# Fitting a minibinder to a tRNA methyltransferase

The binder covers a broad surface of loops and helices, rich in positive charge and exposed aromatic rings, on the tRNA (guanine-N(7)-)-methyltransferase of Caulobacter vibrioides. Nothing here is measured; every structure and outcome is a prediction.

Target: MTTPQQPHGPLRSFGRLKSRPVKPRQQALLDTLLPEIAVPTGPFQPLDLMPEAKAVWLEIGFGGGEHMASQAGRNPETLVIGAEPFVNGVASAVRHVEEQALKNVRIHEGDARDVVDWLPDACLDRVFIMFPDPWHKARHNKRRLIQPEFVAKLARVMKPGAALRFATDWADYAEWTTERVLADPSFRFADEAADRNAIPADHVTTRYEEKKLGDCAPVFLDFTRG

Starting 80-residue binder: EEYIEVDLDGNKVIVEKESDEQLDIYAIDSTHPLRVLIEGDEVSLHPPASSEDPIERKVYEFAKEFMRELGYKVLSDNDD

The two are predicted to dock like this:
Amino acid sequence: MTTPQQPHGPLRSFGRLKSRPVKPRQQALLDTLLPEIAVPTGPFQPLDLMPEAKAVWLEIGFGGGEHMASQAGRNPETLVIGAEPFVNGVASAVRHVEEQALKNVRIHEGDARDVVDWLPDACLDRVFIMFPDPWHKARHNKRRLIQPEFVAKLARVMKPGAALRFATDWADYAEWTTERVLADPSFRFADEAADRNAIPADHVTTRYEEKKLGDCAPVFLDFTRG
Amino acid sequence: EEYIEVDLDGNKVIVEKESDEQLDIYAIDSTHPLRVLIEGDEVSLHPPASSEDPIERKVYEFAKEFMRELGYKVLSDNDD
């Protein structure tokens, strides 16, 4: 029995490498510090992680961790939870946590949807969704993070009055997100008259933004969970 | 965890298989990967445009050629 002919070579050679593709210092942090600050697998109570926390925030897709670390450093009484699937981003963020001696950060290396599913109802005071993958061609829009069912999951975990900030450098994704978030009755714009190209005072420019990969200047959409 | 390392003019670049339908390609110091989405015999690159950053541009051009050598048609933004 032979397998069907494939027009393209197999990707079988990928299993040949034996070491992780990160720098030695970053690997040491992933092996030692990351396990100590990891988000627990499965349902958890955020205040079990930091009982003194006065607020709980989530950053989805923190990239290299510059924005997340700055937010945590400015707000030491806030538990900041971040999710990032890319190991190099996670390694960079763990380095920031170590270098700044942050005590209020918990990191999930993986899909942010895991964390949202594990969180209890109405536990978040603030959510940041910063520059998610745009999937800009119409046939790929189904891959976008912002979908009606995900917006409903965010509404579940966000307290009444909690803030959601979405940032993108793709004009169509800004429109897409506006339509879908506002279609959920739990959300409204925080300020209907805001200049959405104005950089928020608390924003820290990320390494992603510096590369200017999008089709427009960054757009910041600020919503309130009602 | 399937990946290979390549050298692009002294820069270590990783090609990592995320699934049968997706590769991530990135310089070792990058905090965001170039995502290669495989759909049949076609691929698309995400984000679609190259960066002004010289290393990211090398990664983008490498990714196109790497996939072409595997026999895929690399779609541009105008191939819709």

The binder's first strand lies against target residues 14 to 21, its central loop reaches target F86 and N88, and its fourth and fifth strands meet target W135 and H140. Each step mutates the parent, the best design so far.

## Step 1

Would you expect Y to V at position 3, L to Y at 37, E to Y at 39 and L to Y at 70 to help the binder engage? No, they should hinder it. Valine loses hydrogen bonds to the backbone of target S19 and R20, and binder Y39 cannot keep the salt bridge to target R139. Either loss may outweigh the new aromatic contacts.

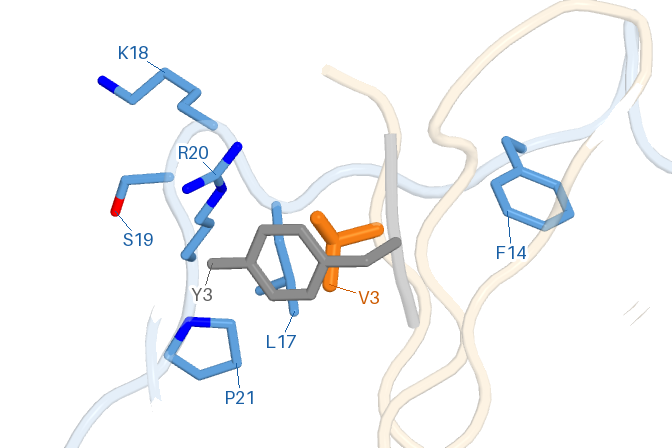
Y to V at position 3 near target L17 and P21, with the old side chain gray, the new orange and target residues blue. Only one of the repeated predictions is pictured each time, with dashes for its possible hydrogen bonds; the discussion ignores those that don't recur across predictions.

## Step 2

After Y to F at position 26, is binding more or less avid? Apparently neither; predicted binding is unchanged. The ring stays against target F86 while trading N88 for R20, so the hydroxyl seems dispensable. The parent stays.

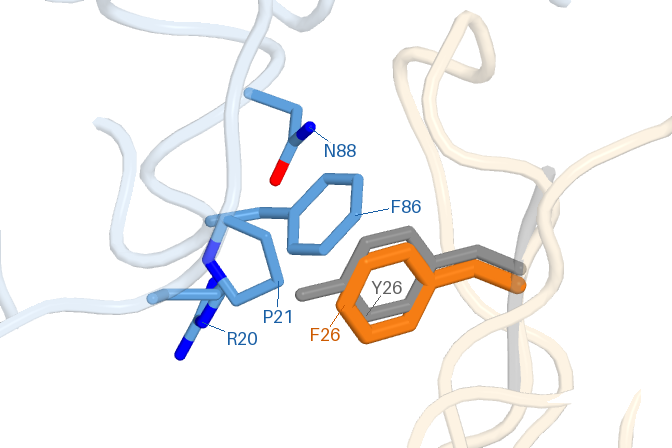
Y to F at position 26, with target R20, F86 and N88.

## Step 3

Does E to L at position 2 enhance affinity over the parent? No, predicted affinity is comparable. Glutamate touches target F14, while leucine spans F14 through L17. Contacts elsewhere come and go, and the mutation is dropped.

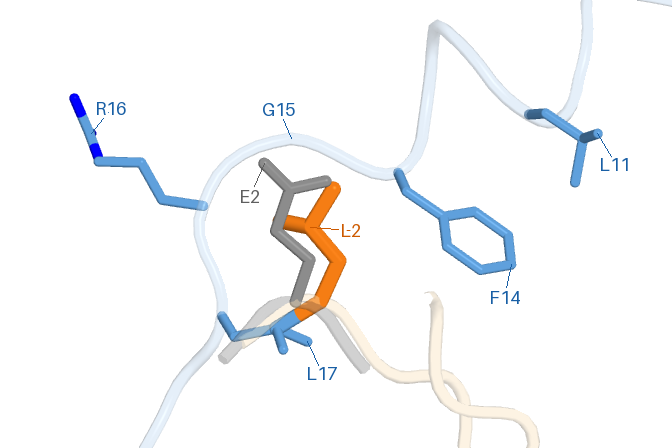
E to L at position 2, with target F14 through L17.

## Step 4

What happens to binding with E to N at position 56? It is expected to stay put, so the parent stands. Asparagine gives up the salt bridge and packing with target K211, suggesting that this pairing adds little.

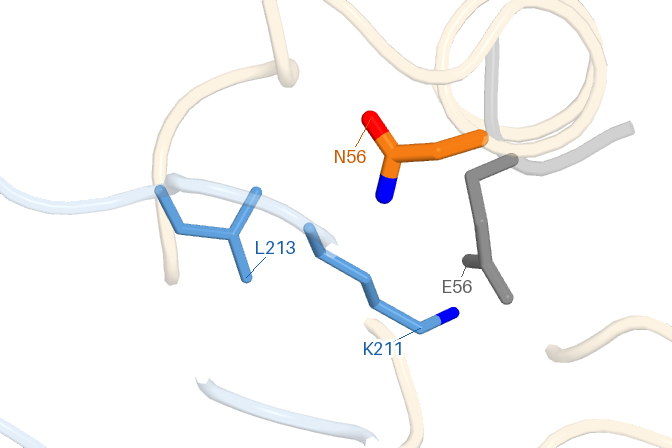
E to N at position 56, with target K211 and L213.

## Step 5

Can you tell how binding shifts, if at all, with H to Y at position 46? It is predicted to shift upward. Histidine touches only target W135; tyrosine also lies against H136 and H140 and hydrogen bonds to the latter. The longer, hydroxyl-tipped side chain plausibly fills this aromatic yet polar patch better. This becomes the parent.

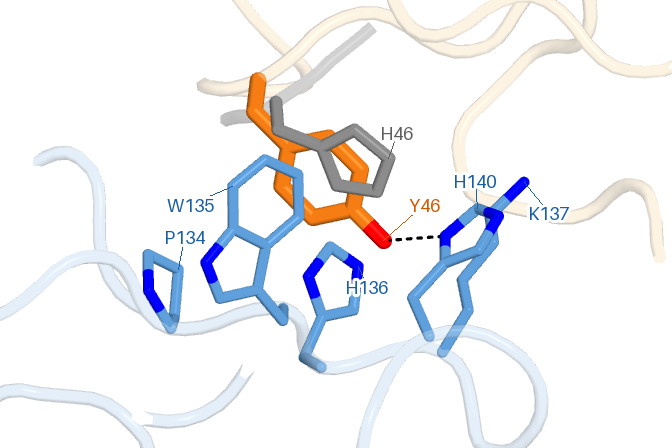
H to Y at position 46, with target W135, H136 and H140.

## Step 6

Would you expect I to A at position 28, T to N at 31, Y to T at 46 and Y to F at 72 to help? No, they should hinder engagement severely. Alanine loses the packing against target P21 through K23, asparagine leaves target G89, and threonine misses target H140. The blame may be shared.

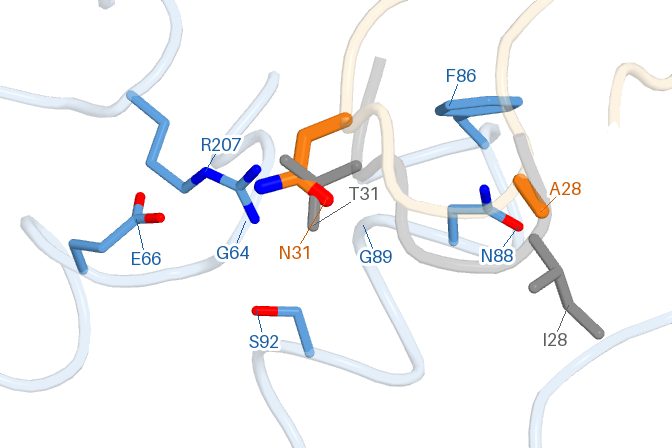
T to N at position 31 and I to A at 28, with target G64, N88 and G89.

## Step 7

After E to F at position 16, is binding more or less avid? Far less, by prediction. Glutamate has no lasting target contact, whereas phenylalanine rests on target R20, whose salt bridges move from binder E1 to E18 and D24. Losing negative charge near arginine may hurt, but the contacts hardly explain so large a drop.

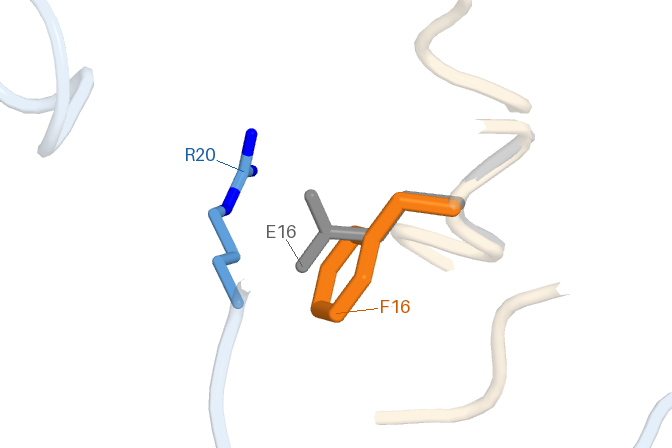
E to F at position 16, with target R20.

## Step 8

Do E to M at position 5, Y to F at 26, S to D at 44 and Y to M at 72 enhance affinity? No, predicted affinity is diminished. Aspartate turns a hydrogen bond with target R139 into a salt bridge, but the binder shifts and loses bridges to target R20 and K23, perhaps a poor trade.

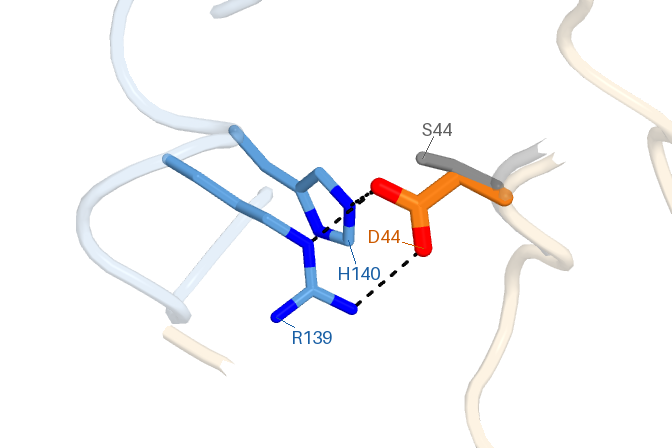
S to D at position 44 near target R139 and H140, with the old binder overlaid on the new pose.

## Step 9

What happens to binding with D to S at position 41? It is predicted to rise slightly, and the serine is carried forward. Neither residue holds a steady contact with the target, so the contacts leave the gain unexplained.

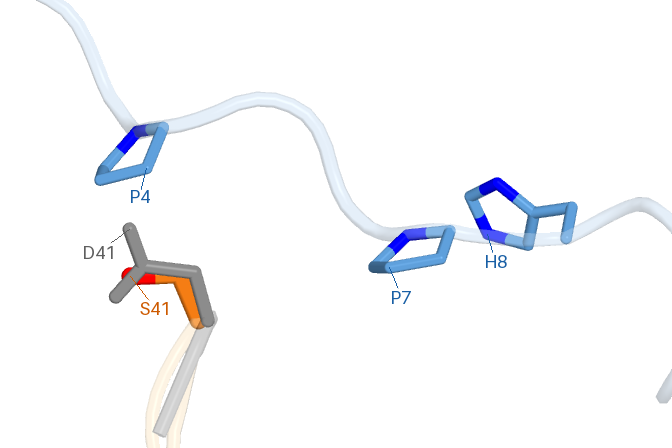
D to S at position 41, with target P4, P7 and H8.

## Step 10

How does binding shift, if at all, with F to Y at position 66? Modelled binding doesn't shift. The ring moves from target F14 to P10, apparently an even exchange of nonpolar partners, and the parent stays.

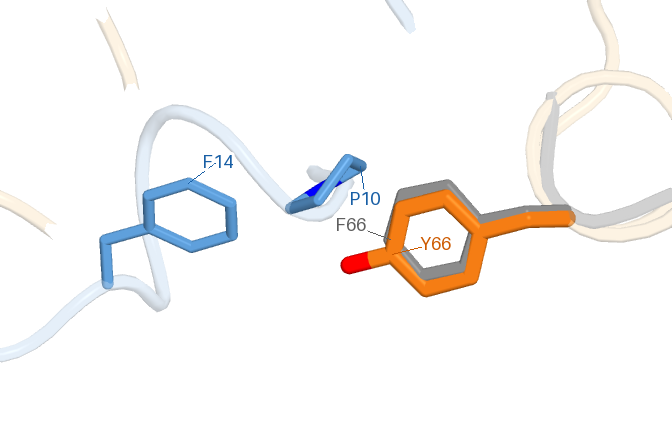
F to Y at position 66, with target P10 and F14.

## Step 11

Would you expect T to H at position 31 to help? No, it should hinder engagement. Threonine nestles against target G64 and G89; histidine instead hydrogen bonds to target R207. The binder shifts, and its I28 loses target V22 and K23. The glycine-lined spot seems to suit a compact side chain.

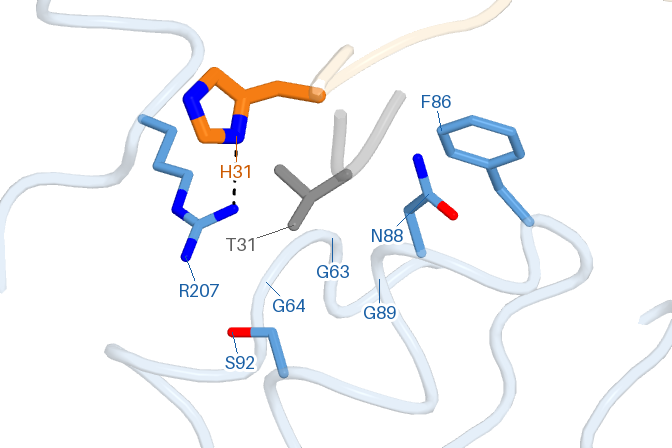
T to H at position 31, with target G64, G89 and R207.

## Step 12

After Q to D at position 22, is binding more or less avid? Neither, in the prediction. A hydrogen bond to target R143 becomes a salt bridge, but packing lost by binder I28 may offset it. The parent keeps glutamine.

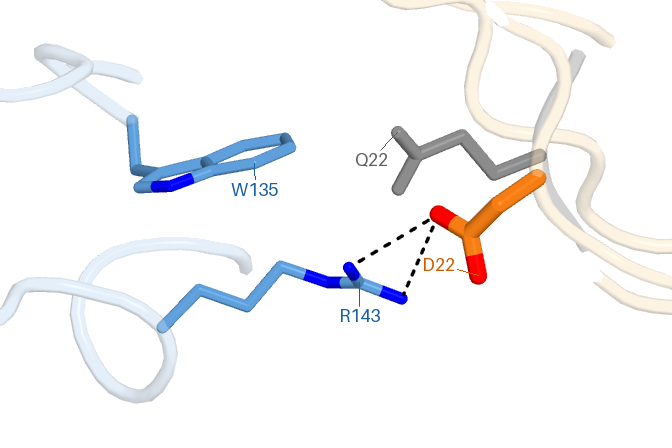
Q to D at position 22, with target W135 and R143.

## Step 13

Do H to R at position 32, L to I at 34, F to Y at 66 and Y to F at 72 enhance affinity? Yes, predicted affinity is enhanced, and all four enter the parent. Histidine only grazes target F86, whereas the long, positive arginine pairs with target D133, hydrogen bonds to the F131 backbone and leans on Y208. Binder F72 gains target P7, while binder I34 and Y66 make no lasting target contact. Arginine is a plausible contributor, but no variant isolates it.

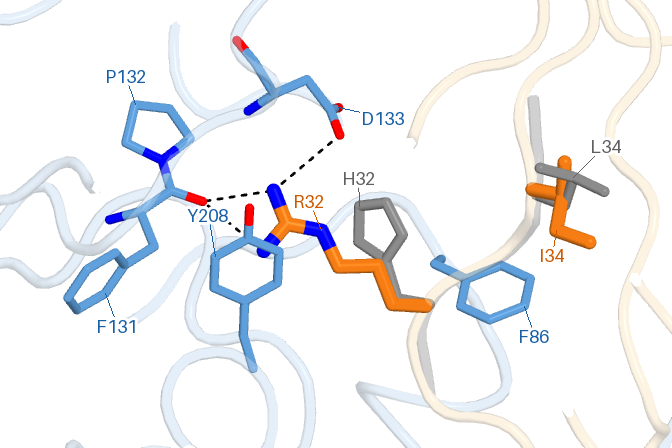
H to R at position 32 and L to I at 34, with target F131, D133 and Y208.

## Step 14

What happens with Y to E at position 3, T to L at 31, Y to E at 46 and S to P at 51? Predicted binding falls steeply. The binder shifts, its L31 leaves the target glycines, and its E46 loses target H136 and H140 while approaching D133. Lost packing and like-charge repulsion may both contribute.

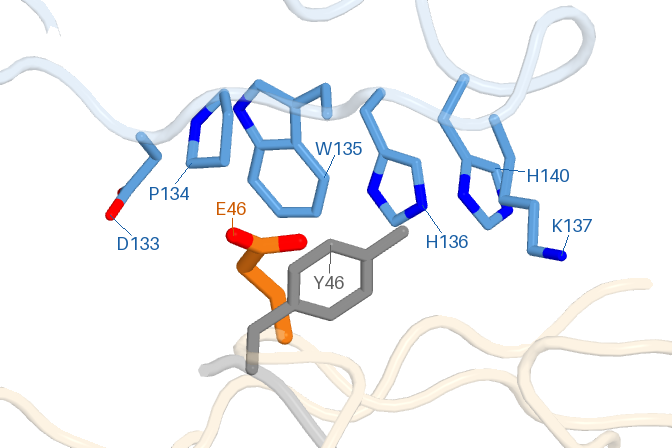
Y to E at position 46, with target D133, W135 and H140.

## Step 15

How does binding shift, if at all, with D to Q at position 29, Y to Q at 46, P to L at 48 and D to N at 77? Sharply downward, by prediction. The replaced residues hold target K23, W135, H136, H140 and W170. The variant cannot be placed reliably, so its own contacts are unknown.

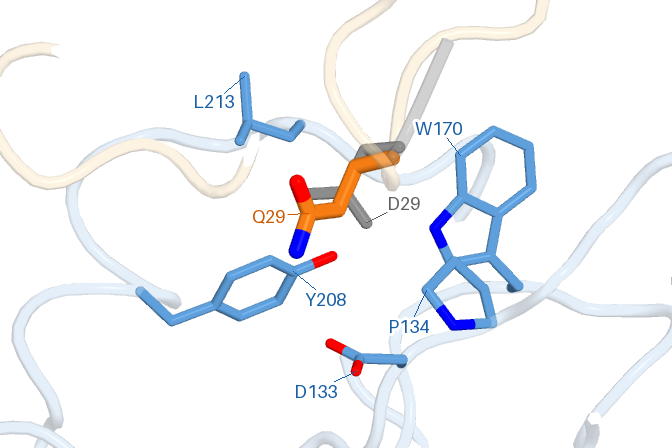
D to Q at position 29, with target D133, W170 and Y208 and the old binder overlaid on the new pose.

## Step 16

Would you expect L to V at position 70 to help? No, modelled engagement seems unaffected, and the parent stays. Leucine brushes target Q5 and valine rests on P7, a contact that apparently adds little.

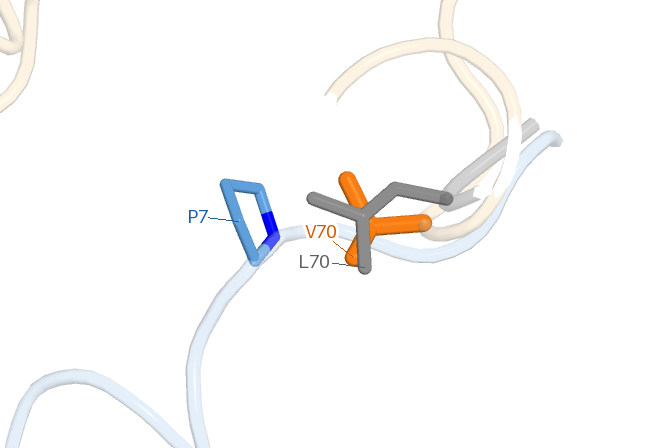
L to V at position 70, with target P7.

## Step 17

After K to L at position 17, I to A at 28, T to F at 31 and Y to E at 46, is binding more or less avid? Much less, the prediction says. Phenylalanine touches more of the target than threonine, but alanine abandons target P21 through K23, and the binder shifts. Binder E46 still hydrogen bonds to target H140, so that bond alone seems insufficient.

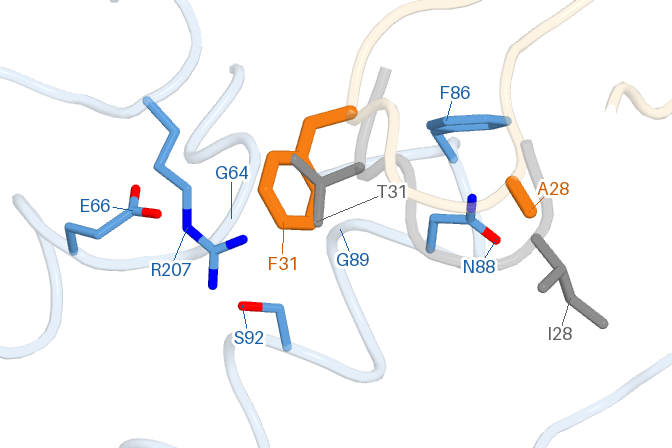
T to F at position 31 and I to A at 28, with target G64, N88 and R207.

## Step 18

Do E to D at position 2, R to I at 32, Y to N at 46 and D to E at 79 enhance affinity? No, computed affinity is diminished. Isoleucine keeps target Y208 but cannot make arginine's polar bonds to F131 and D133, and asparagine loses target H136 and H140. Both losses plausibly matter.

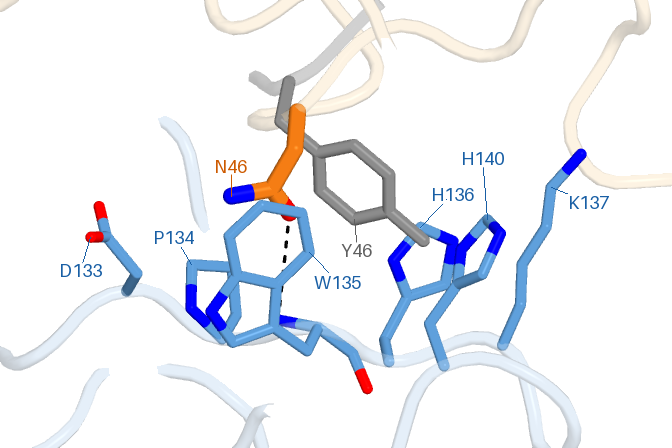
Y to N at position 46, with target P134, W135 and H140.

## Step 19

What happens with E to Y at position 2, Y to H at 26, Y to L at 46 and D to Q at 79? Binding is expected to drop greatly. Binder Y2 and H26 gain hydrogen bonds to target arginines. Leucine keeps target W135 and H136 but loses the bonds to K137 and H140, suggesting that nonpolar bulk is not enough, though the other mutations may contribute.

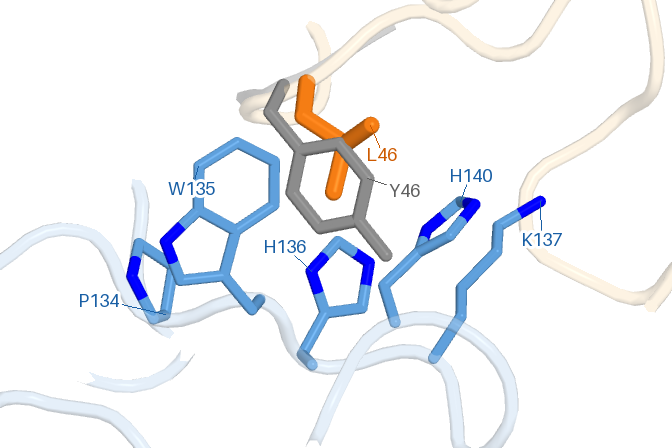
Y to L at position 46, with target W135, H136 and H140.

## What the target wants

The best design comes from step 13 and is predicted to bind far better than the start. It carries the new residues R32, I34, S41, Y46, Y66 and F72.

Final binder: EEYIEVDLDGNKVIVEKESDEQLDIYAIDSTRPIRVLIEGSEVSLYPPASSEDPIERKVYEFAKEYMRELGFKVLSDNDD

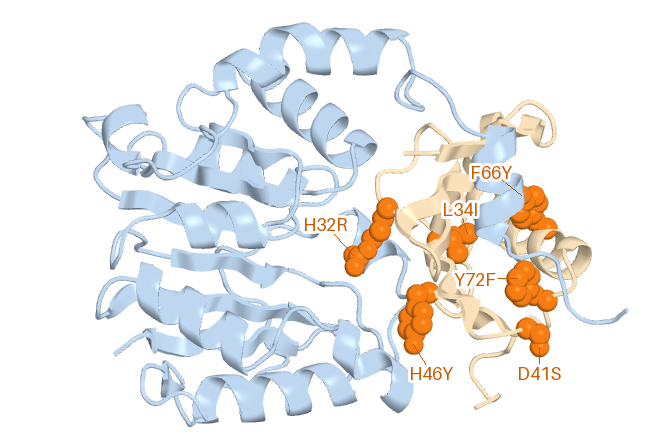
The final complex, with the target pale blue, the binder pale orange and side chains that differ from the start as orange spheres.

The predictions most clearly favor tyrosine at binder position 46, packing and hydrogen bonding among target W135, H136 and H140. They also favor compact threonine at 31, against target G64 and G89, and, slightly, serine at 41. Grouped mutations give less certain support to arginine at 32 for target D133, isoleucine at 28 for target P21 through K23, tyrosine at 3 for the target S19 backbone, and glutamate at 39 for target R139.

Binder positions 2, 22, 26, 56, 66 and 70 tolerate the single mutations tried. The predictions argue against enlarging position 31, trimming 28, replacing the tyrosine at 46 or putting phenylalanine at 16, even when new contacts appear.